The target is a protein from Parafilimonas terrae that contains a PIN domain and is predicted to bind nucleic acids.

Target sequence: MAFRIMLDSNIILDLSLQRSDDLEDLKSIYRKIIEGEFRCYSTTSIIHTCAHFLIKSVKLQIAKEILLSLLVNVKIIEANHDLVKDAIQSGFIDIEDALQYYTALHHKVDCVLSRDKKFIKAAKPQLPVYDPATFIKKFMN

The site is a mostly helical surface where nonpolar side chains lie among charged ones, and the binder is a 68-residue minibinder.

Starting binder sequence: MSIFEKFKNPSDAADFWFLYMKALNVANTGDPEAREKAIEEAKKFFKEKGLDSEFFIKEFLRALDELQ

The predicted pose of the binder on its target:
Amino acid sequence: MAFRIMLDSNIILDLSLQRSDDLEDLKSIYRKIIEGEFRCYSTTSIIHTCAHFLIKSVKLQIAKEILLSLLVNVKIIEANHDLVKDAIQSGFIDIEDALQYYTALHHKVDCVLSRDKKFIKAAKPQLPVYDPATFIKKFMN
Amino acid sequence: MSIFEKFKNPSDAADFWFLYMKALNVANTGDPEAREKAIEEAKKFFKEKGLDSEFFIKEFLRALDELQ
Repeated sequence: MAFRIMLDSNIILDLSLQRSDDLEDLKSIYRKIIEGEFRCYSTTSIIHTCAHFLIKSVKLQIAKEILLSLLVNVKIIEANHDLVKDAIQSGFIDIEDALQYYTALHHKVDCVLSRDKKFIKAAKPQLPVYDPATFIKKFMN
Repeated sequence: MSIFEKFKNPSDAADFWFLYMKALNVANTGDPEAREKAIEEAKKFFKEKGLDSEFFIKEFLRALDELQ
């Protein structure tokens, strides 16, 4: 009955490349994922986006190992045809955000983590989107 | 198979996961001094945890060498 979360692609990339001003916040959240307090999900679409940017930053074999190492702790969930249509027809401005959000909503994820203020504001009450610092304050004390 | 599966303590698995991700990023630089520092950090970690450092270091080095 672990708390179910999804990380956006930028958070995954910053964690993977061990970078960002809030890296210690990201590490503390990911530690809870490894320890089993949070159950973390991702999608093929997010993995595709992450792979695209990783191969620009690191050698191919390192990118593959980074992705495989993430998948030790992160489970892939998928959207079906009708869910994709619903996401595209939504009011979300960013289609990638819409796909991520509707996939998470369908699989009963409890929250999504993102720093994107527009994504945070667009979220519905039943599936909130929080930045890492807000998430820590609400769920890790 | 997976080195991550060898840890009984989830906190140790987390500590190692972060060490490993750091090492992967260091390996990408091709810097031999940074590589040697990452190896020393891994040796220290395995020793402090009472793990078979010879086995874990061999597996760690094999993974880094395959990523060259």

Binder helix 1 supplies most of the interface. Its A14, D15 and F18 gather around target R31, while its W17 lies against target L15, Y30, I34, S69 and L70. Farther along, binder Y20, M21, L24, N25 and N28 cover a surface that includes target S16, V58, I62, E65 and I66. Binder F4, in the N-terminal loop, and L67, in helix 3, also reach the target.

All structures and outcomes here are computed rather than measured, with each effect judged by comparing predicted interfaces. Each variant is compared with the reference, meaning the best design so far, which at first is the starting sequence.

The L24Y variant probably binds far less strongly. In the reference, this helix 1 leucine rests against target E65 and I66. Tyrosine instead touches target I62 and hydrogen-bonds to E65, giving up I66, and contacts shift elsewhere along the binder. The new hydrogen bond apparently cannot make up for the lost nonpolar fit.

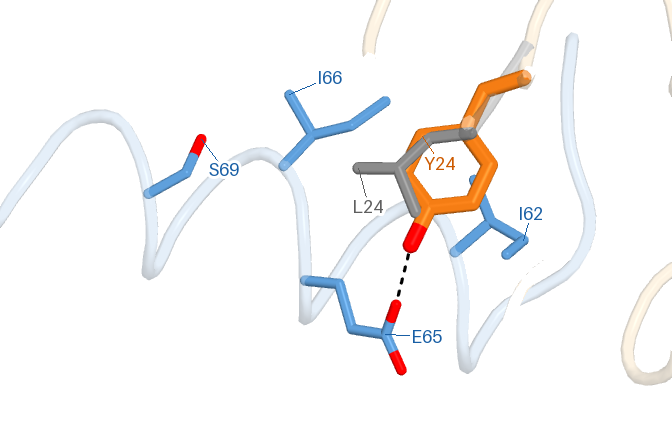
L24Y beside target I62, E65, I66 and S69, with the old side chain in gray, the new one in orange and target residues in blue. Dashes in these pictures mark polar contacts in a single prediction; the text follows the consensus of the predictions, so the two can differ.

If M21Y is introduced into the binder, binding is expected to weaken greatly. The methionine, in the middle of helix 1, fits among target S16, Q18 and I66. The tyrosine variant cannot be placed reliably, so there are no new contacts to interpret. One possibility is that a slender, flexible chain fits where a rigid ring cannot.

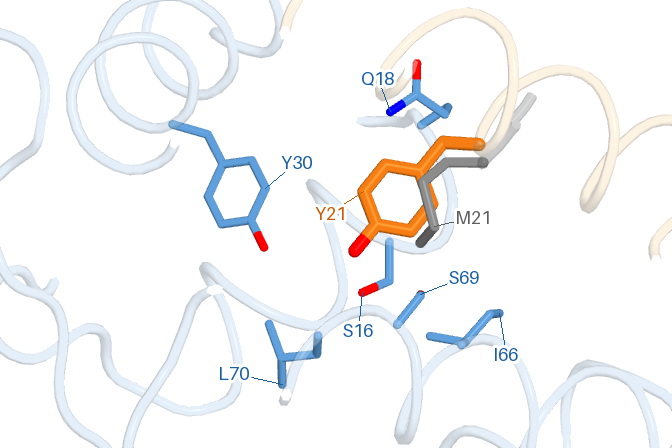
M21Y among target S16, Q18, Y30, I66, S69 and L70.

Predicted binding after A14V is sharply reduced. This helix 1 alanine holds its methyl group against target R31 and I34, and with valine the model finds no dependable arrangement. Valine branches right beside the backbone, so it may demand more room than these closely apposed helices allow.

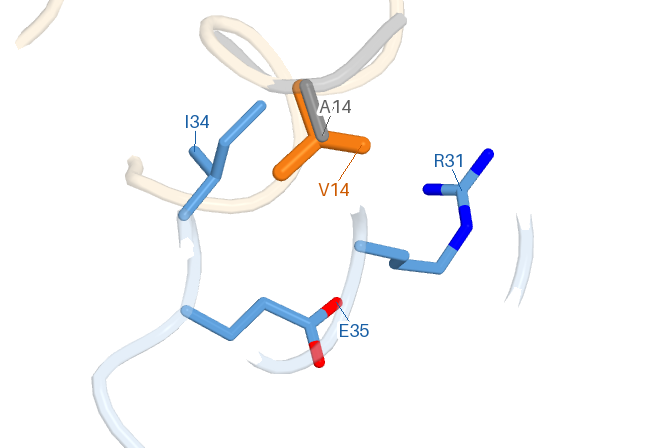
A14V with target R31, I34 and E35.

If the binder is given L24Q, it will likely bind the target much worse. Glutamine trades leucine's contacts with target E65 and I66 for I62, and binder W17 loses touch with target L70. Both tyrosine and glutamine bring a polar group to position 24 and both leave target I66, which suggests that this spot favors an aliphatic side chain.

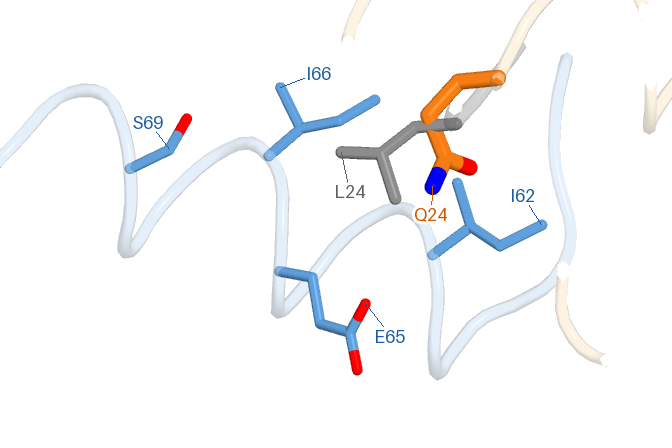
L24Q near target I62, E65, I66 and S69.

The binder is altered by N28Y, and its modelled grip is loosened greatly. Toward the end of helix 1, the asparagine hydrogen-bonds to the backbone of target S57 and K59 while touching V58 and I62. Tyrosine still bonds to target S57 and leans on S57 and V58, but lets go of K59 and I62. The compact amide seems better matched to this stretch, where a target helix turns into a loop.

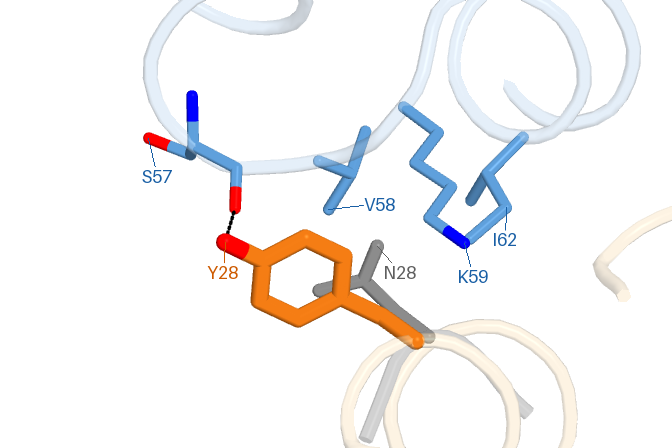
N28Y alongside target S57, V58, K59 and I62.

The N25Y variant probably binds about as strongly as the reference. Like the asparagine it replaces in helix 1, tyrosine hydrogen-bonds to the backbone of target S16 and touches L17. It also reaches target V58 and I66, while binder W17 parts from target L15. There seems to be room for a ring here, but the added contact brings no net benefit, and N25 stays.

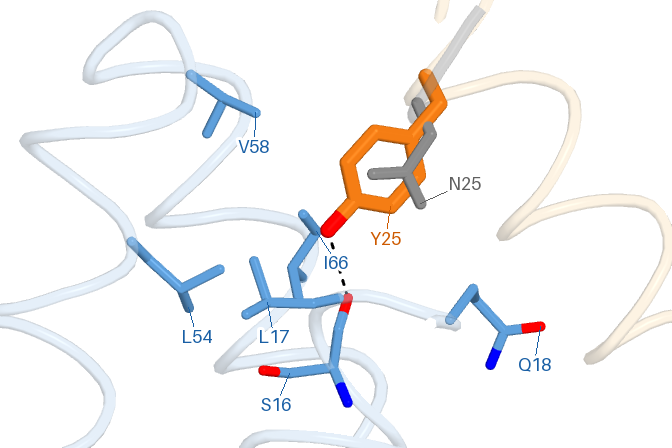
N25Y among target S16, L17, Q18, L54, V58 and I66.

If A14M is introduced, binding is predicted to weaken severely. Alanine's snug position against target R31 and I34 again gives way to a model too uncertain to interpret. Methionine is flexible and unbranched, so branching alone cannot account for both results at position 14. Size is the likelier common problem.

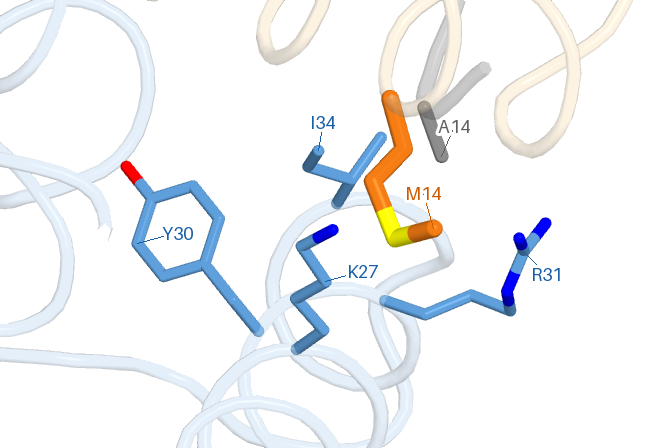
A14M with target K27, Y30, R31 and I34.

Binding after F4G is reduced, according to the prediction. The phenylalanine in the binder's N-terminal loop covers target S69 and V72, whereas glycine makes no lasting contact. Removing the side chain gives up nonpolar surface and may also leave the loop more mobile.

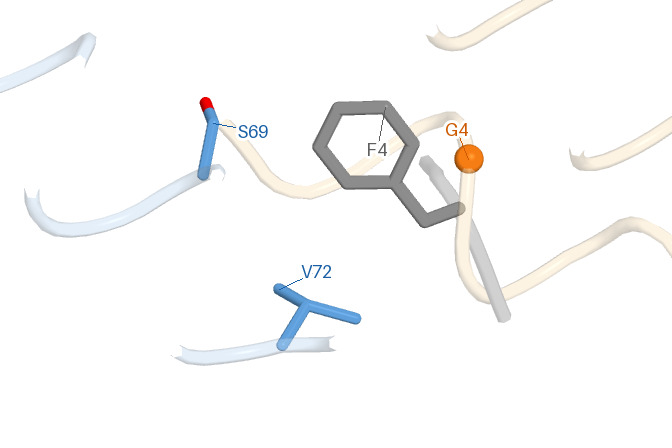
F4G next to target S69 and V72.

Given A63T, the binder will likely bind the target no differently. This helix 3 alanine has no consistent contact with the target, and threonine extends far enough to touch target E65. That glutamate is already engaged by binder Y20, L24 and L67, so a further touch may add little. The substitution is not kept.

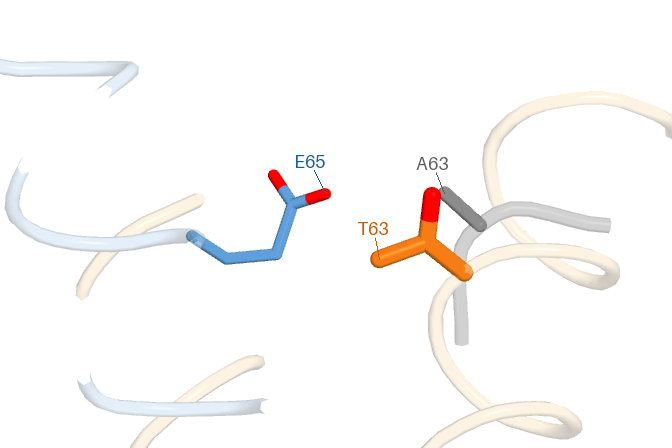
A63T facing target E65.

The binder is altered by L67A, and its predicted grip stays about as it was. The leucine, near the end of helix 3, lies across target Q61, I62 and E65, while alanine reaches only I62. The lost contacts appear to matter little, a reminder that touching the target need not mean contributing much. The reference retains L67.

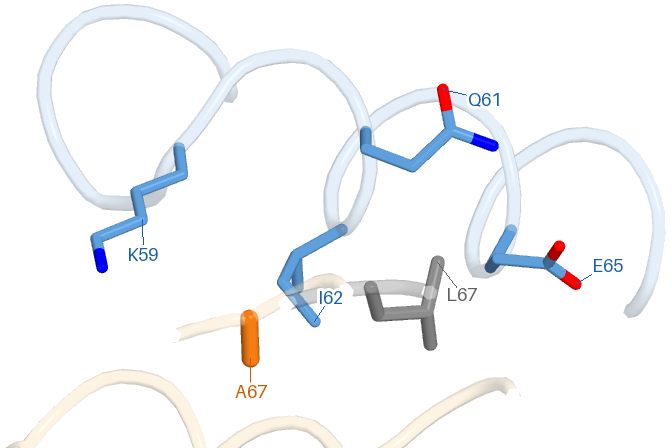
L67A near target K59, Q61, I62 and E65.

The A27F variant probably binds about as well as the reference. This helix 1 alanine only grazes target I62, and phenylalanine does no more. A large nonpolar side chain generally helps when it has a surface to bury itself against, and this one seems to find little. A27 remains.

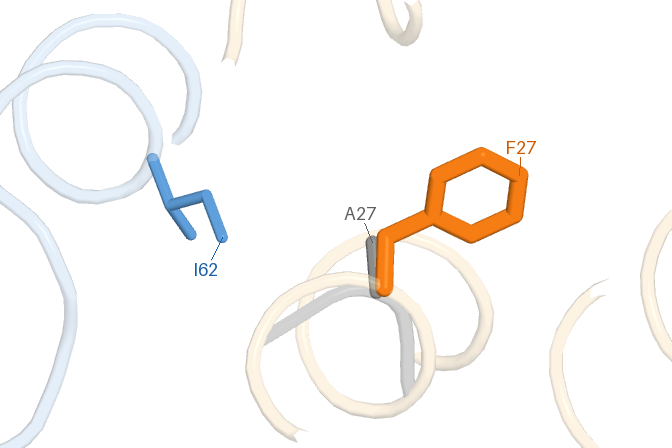
A27F beside target I62.

If N28Q is introduced, binding is expected to weaken. Glutamine preserves the contacts with target V58 and I62 but forms none of asparagine's hydrogen bonds to the backbone of target S57 and K59. The amide is the same, so the extra methylene presumably carries it out of position.

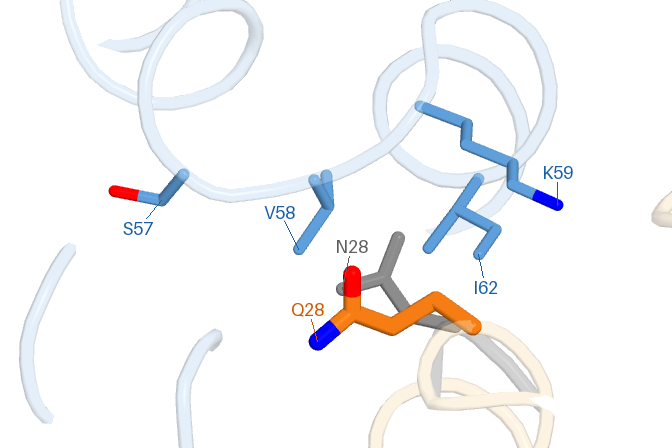
N28Q alongside target S57, V58, K59 and I62.

Predicted binding after F4V is improved. Valine meets target S69 and V72 just as phenylalanine does, and the neighboring binder E5 now touches V72 too, although binder M21 loses target S16. A smaller aliphatic group may let the loop settle more comfortably on the target helix. This variant becomes the reference, carrying V4 forward.

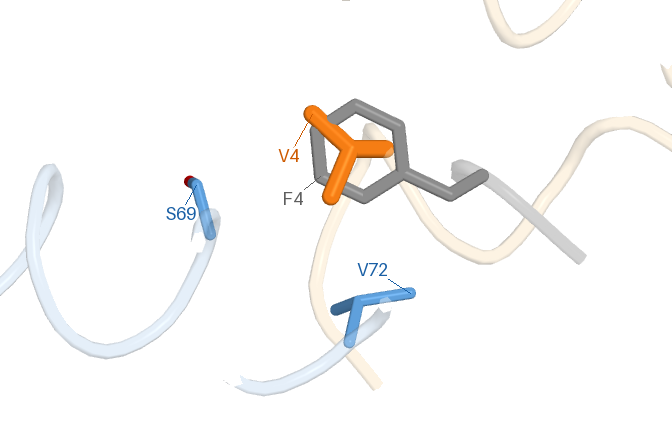
F4V next to target S69 and V72.

If this reference is given S2T, it will likely bind much the same. Serine, in the N-terminal loop, skims target E65 and S69, and threonine is just as marginal against target E65, L68 and V72. Neither appears engaged enough for an added methyl group to matter, and S2 stays.

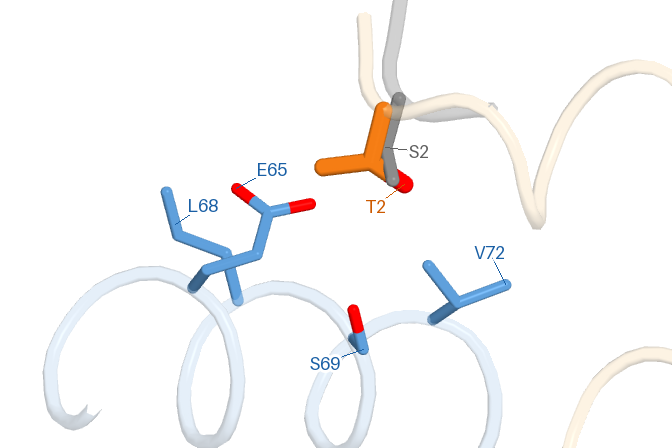
S2T near target E65, L68, S69 and V72.

The binder is altered by N28V, which loosens its modelled grip. Valine maintains contact with target V58 and I62, but its side chain cannot hydrogen-bond to the target backbone. Tyrosine, glutamine and valine all forfeit the bond to target K59, making that bond a plausible reason for the preference for asparagine.

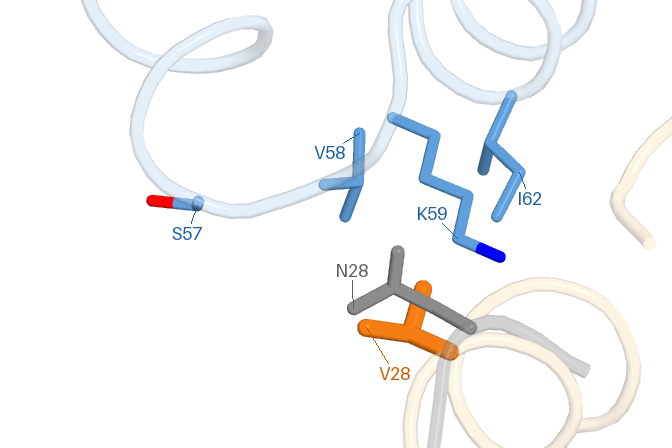
N28V alongside target S57, V58, K59 and I62.

The F18Y variant probably binds far less strongly. The helix 1 phenylalanine nestles among target K27, Y30 and R31. Tyrosine hydrogen-bonds to the backbone of target K27 and R31, but retains close packing only with K27. Elsewhere, binder S11 gains a hydrogen bond to target R31, binder V4 leaves target S69, and binder W17 loses both target L70 and its bond to the S69 backbone. Accommodating the hydroxyl appears to disturb the wider interface by more than the new bonds repay.

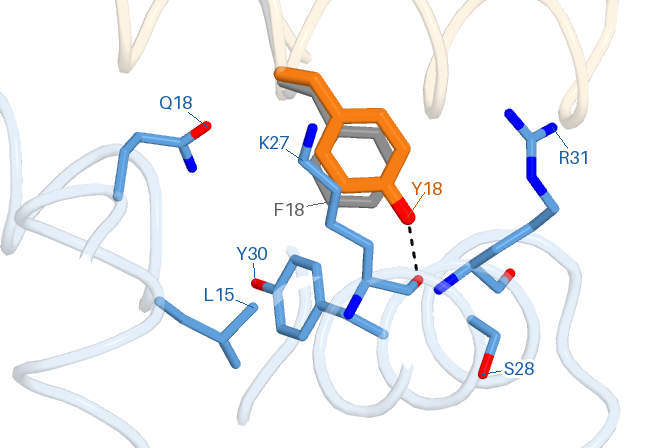
F18Y among target L15, Q18, K27, S28, Y30 and R31.

If V4L is introduced, binding is predicted to improve. Leucine keeps valine's contacts with target S69 and V72, while binder M21 shifts from target I66 to S69. The contacts alone do not explain the gain, though leucine may offer more reach than valine without the bulk of a ring. This variant becomes the reference.

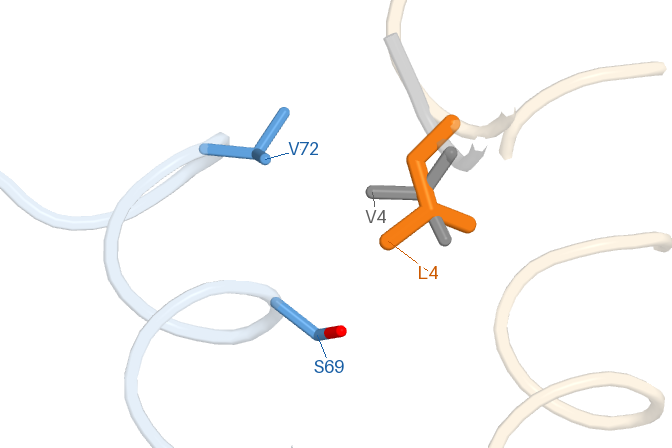
V4L next to target S69 and V72.

The best design overall is this leucine variant. It differs from the start only by F4L, reached by way of valine, yet it is predicted to bind far better, and its interface is modelled with confidence.

Final binder sequence: MSILEKFKNPSDAADFWFLYMKALNVANTGDPEAREKAIEEAKKFFKEKGLDSEFFIKEFLRALDELQ

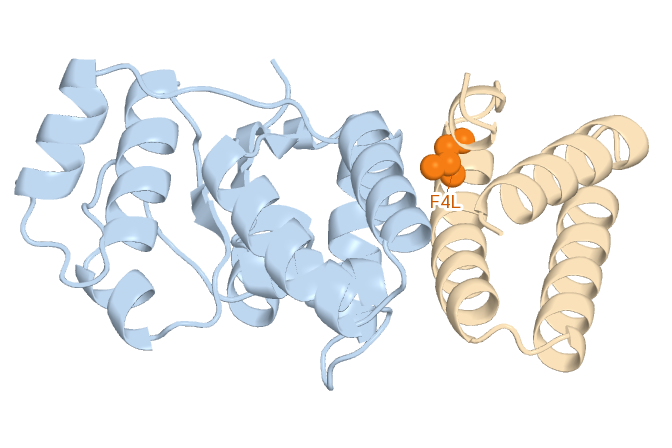
The final complex, with the target in pale blue, the binder in pale orange and the changed side chain, binder L4, as orange spheres.

For this target, the predictions favor a closely fitted helix 1 supported by the N-terminal loop. On the helix they favor a tiny alanine at 14 against target R31 and I34, phenylalanine without a hydroxyl at 18, flexible methionine at 21, aliphatic leucine at 24 against target I66, and asparagine at 28 to bond with the backbone of target K59. In the loop, position 4 does best with a medium-sized aliphatic side chain over target S69 and V72, leucine above the others tried. Binder W17 in its nonpolar patch, the salt bridge from binder D15 to target R31 and the hydrogen bond from binder Y20 to target E65 are present in both the starting and final designs, though no variant tests them directly.

The predictions argue against enlarging binder position 14, placing tyrosine at 18 or 21, making 24 polar, replacing the short amide at 28 or removing the side chain at 4. Binder positions 2, 25, 27, 63 and 67 tolerate the substitutions tried but gain nothing from them. On this surface, the predictions favor preserving a close nonpolar fit over adding hydrogen bonds that disturb it.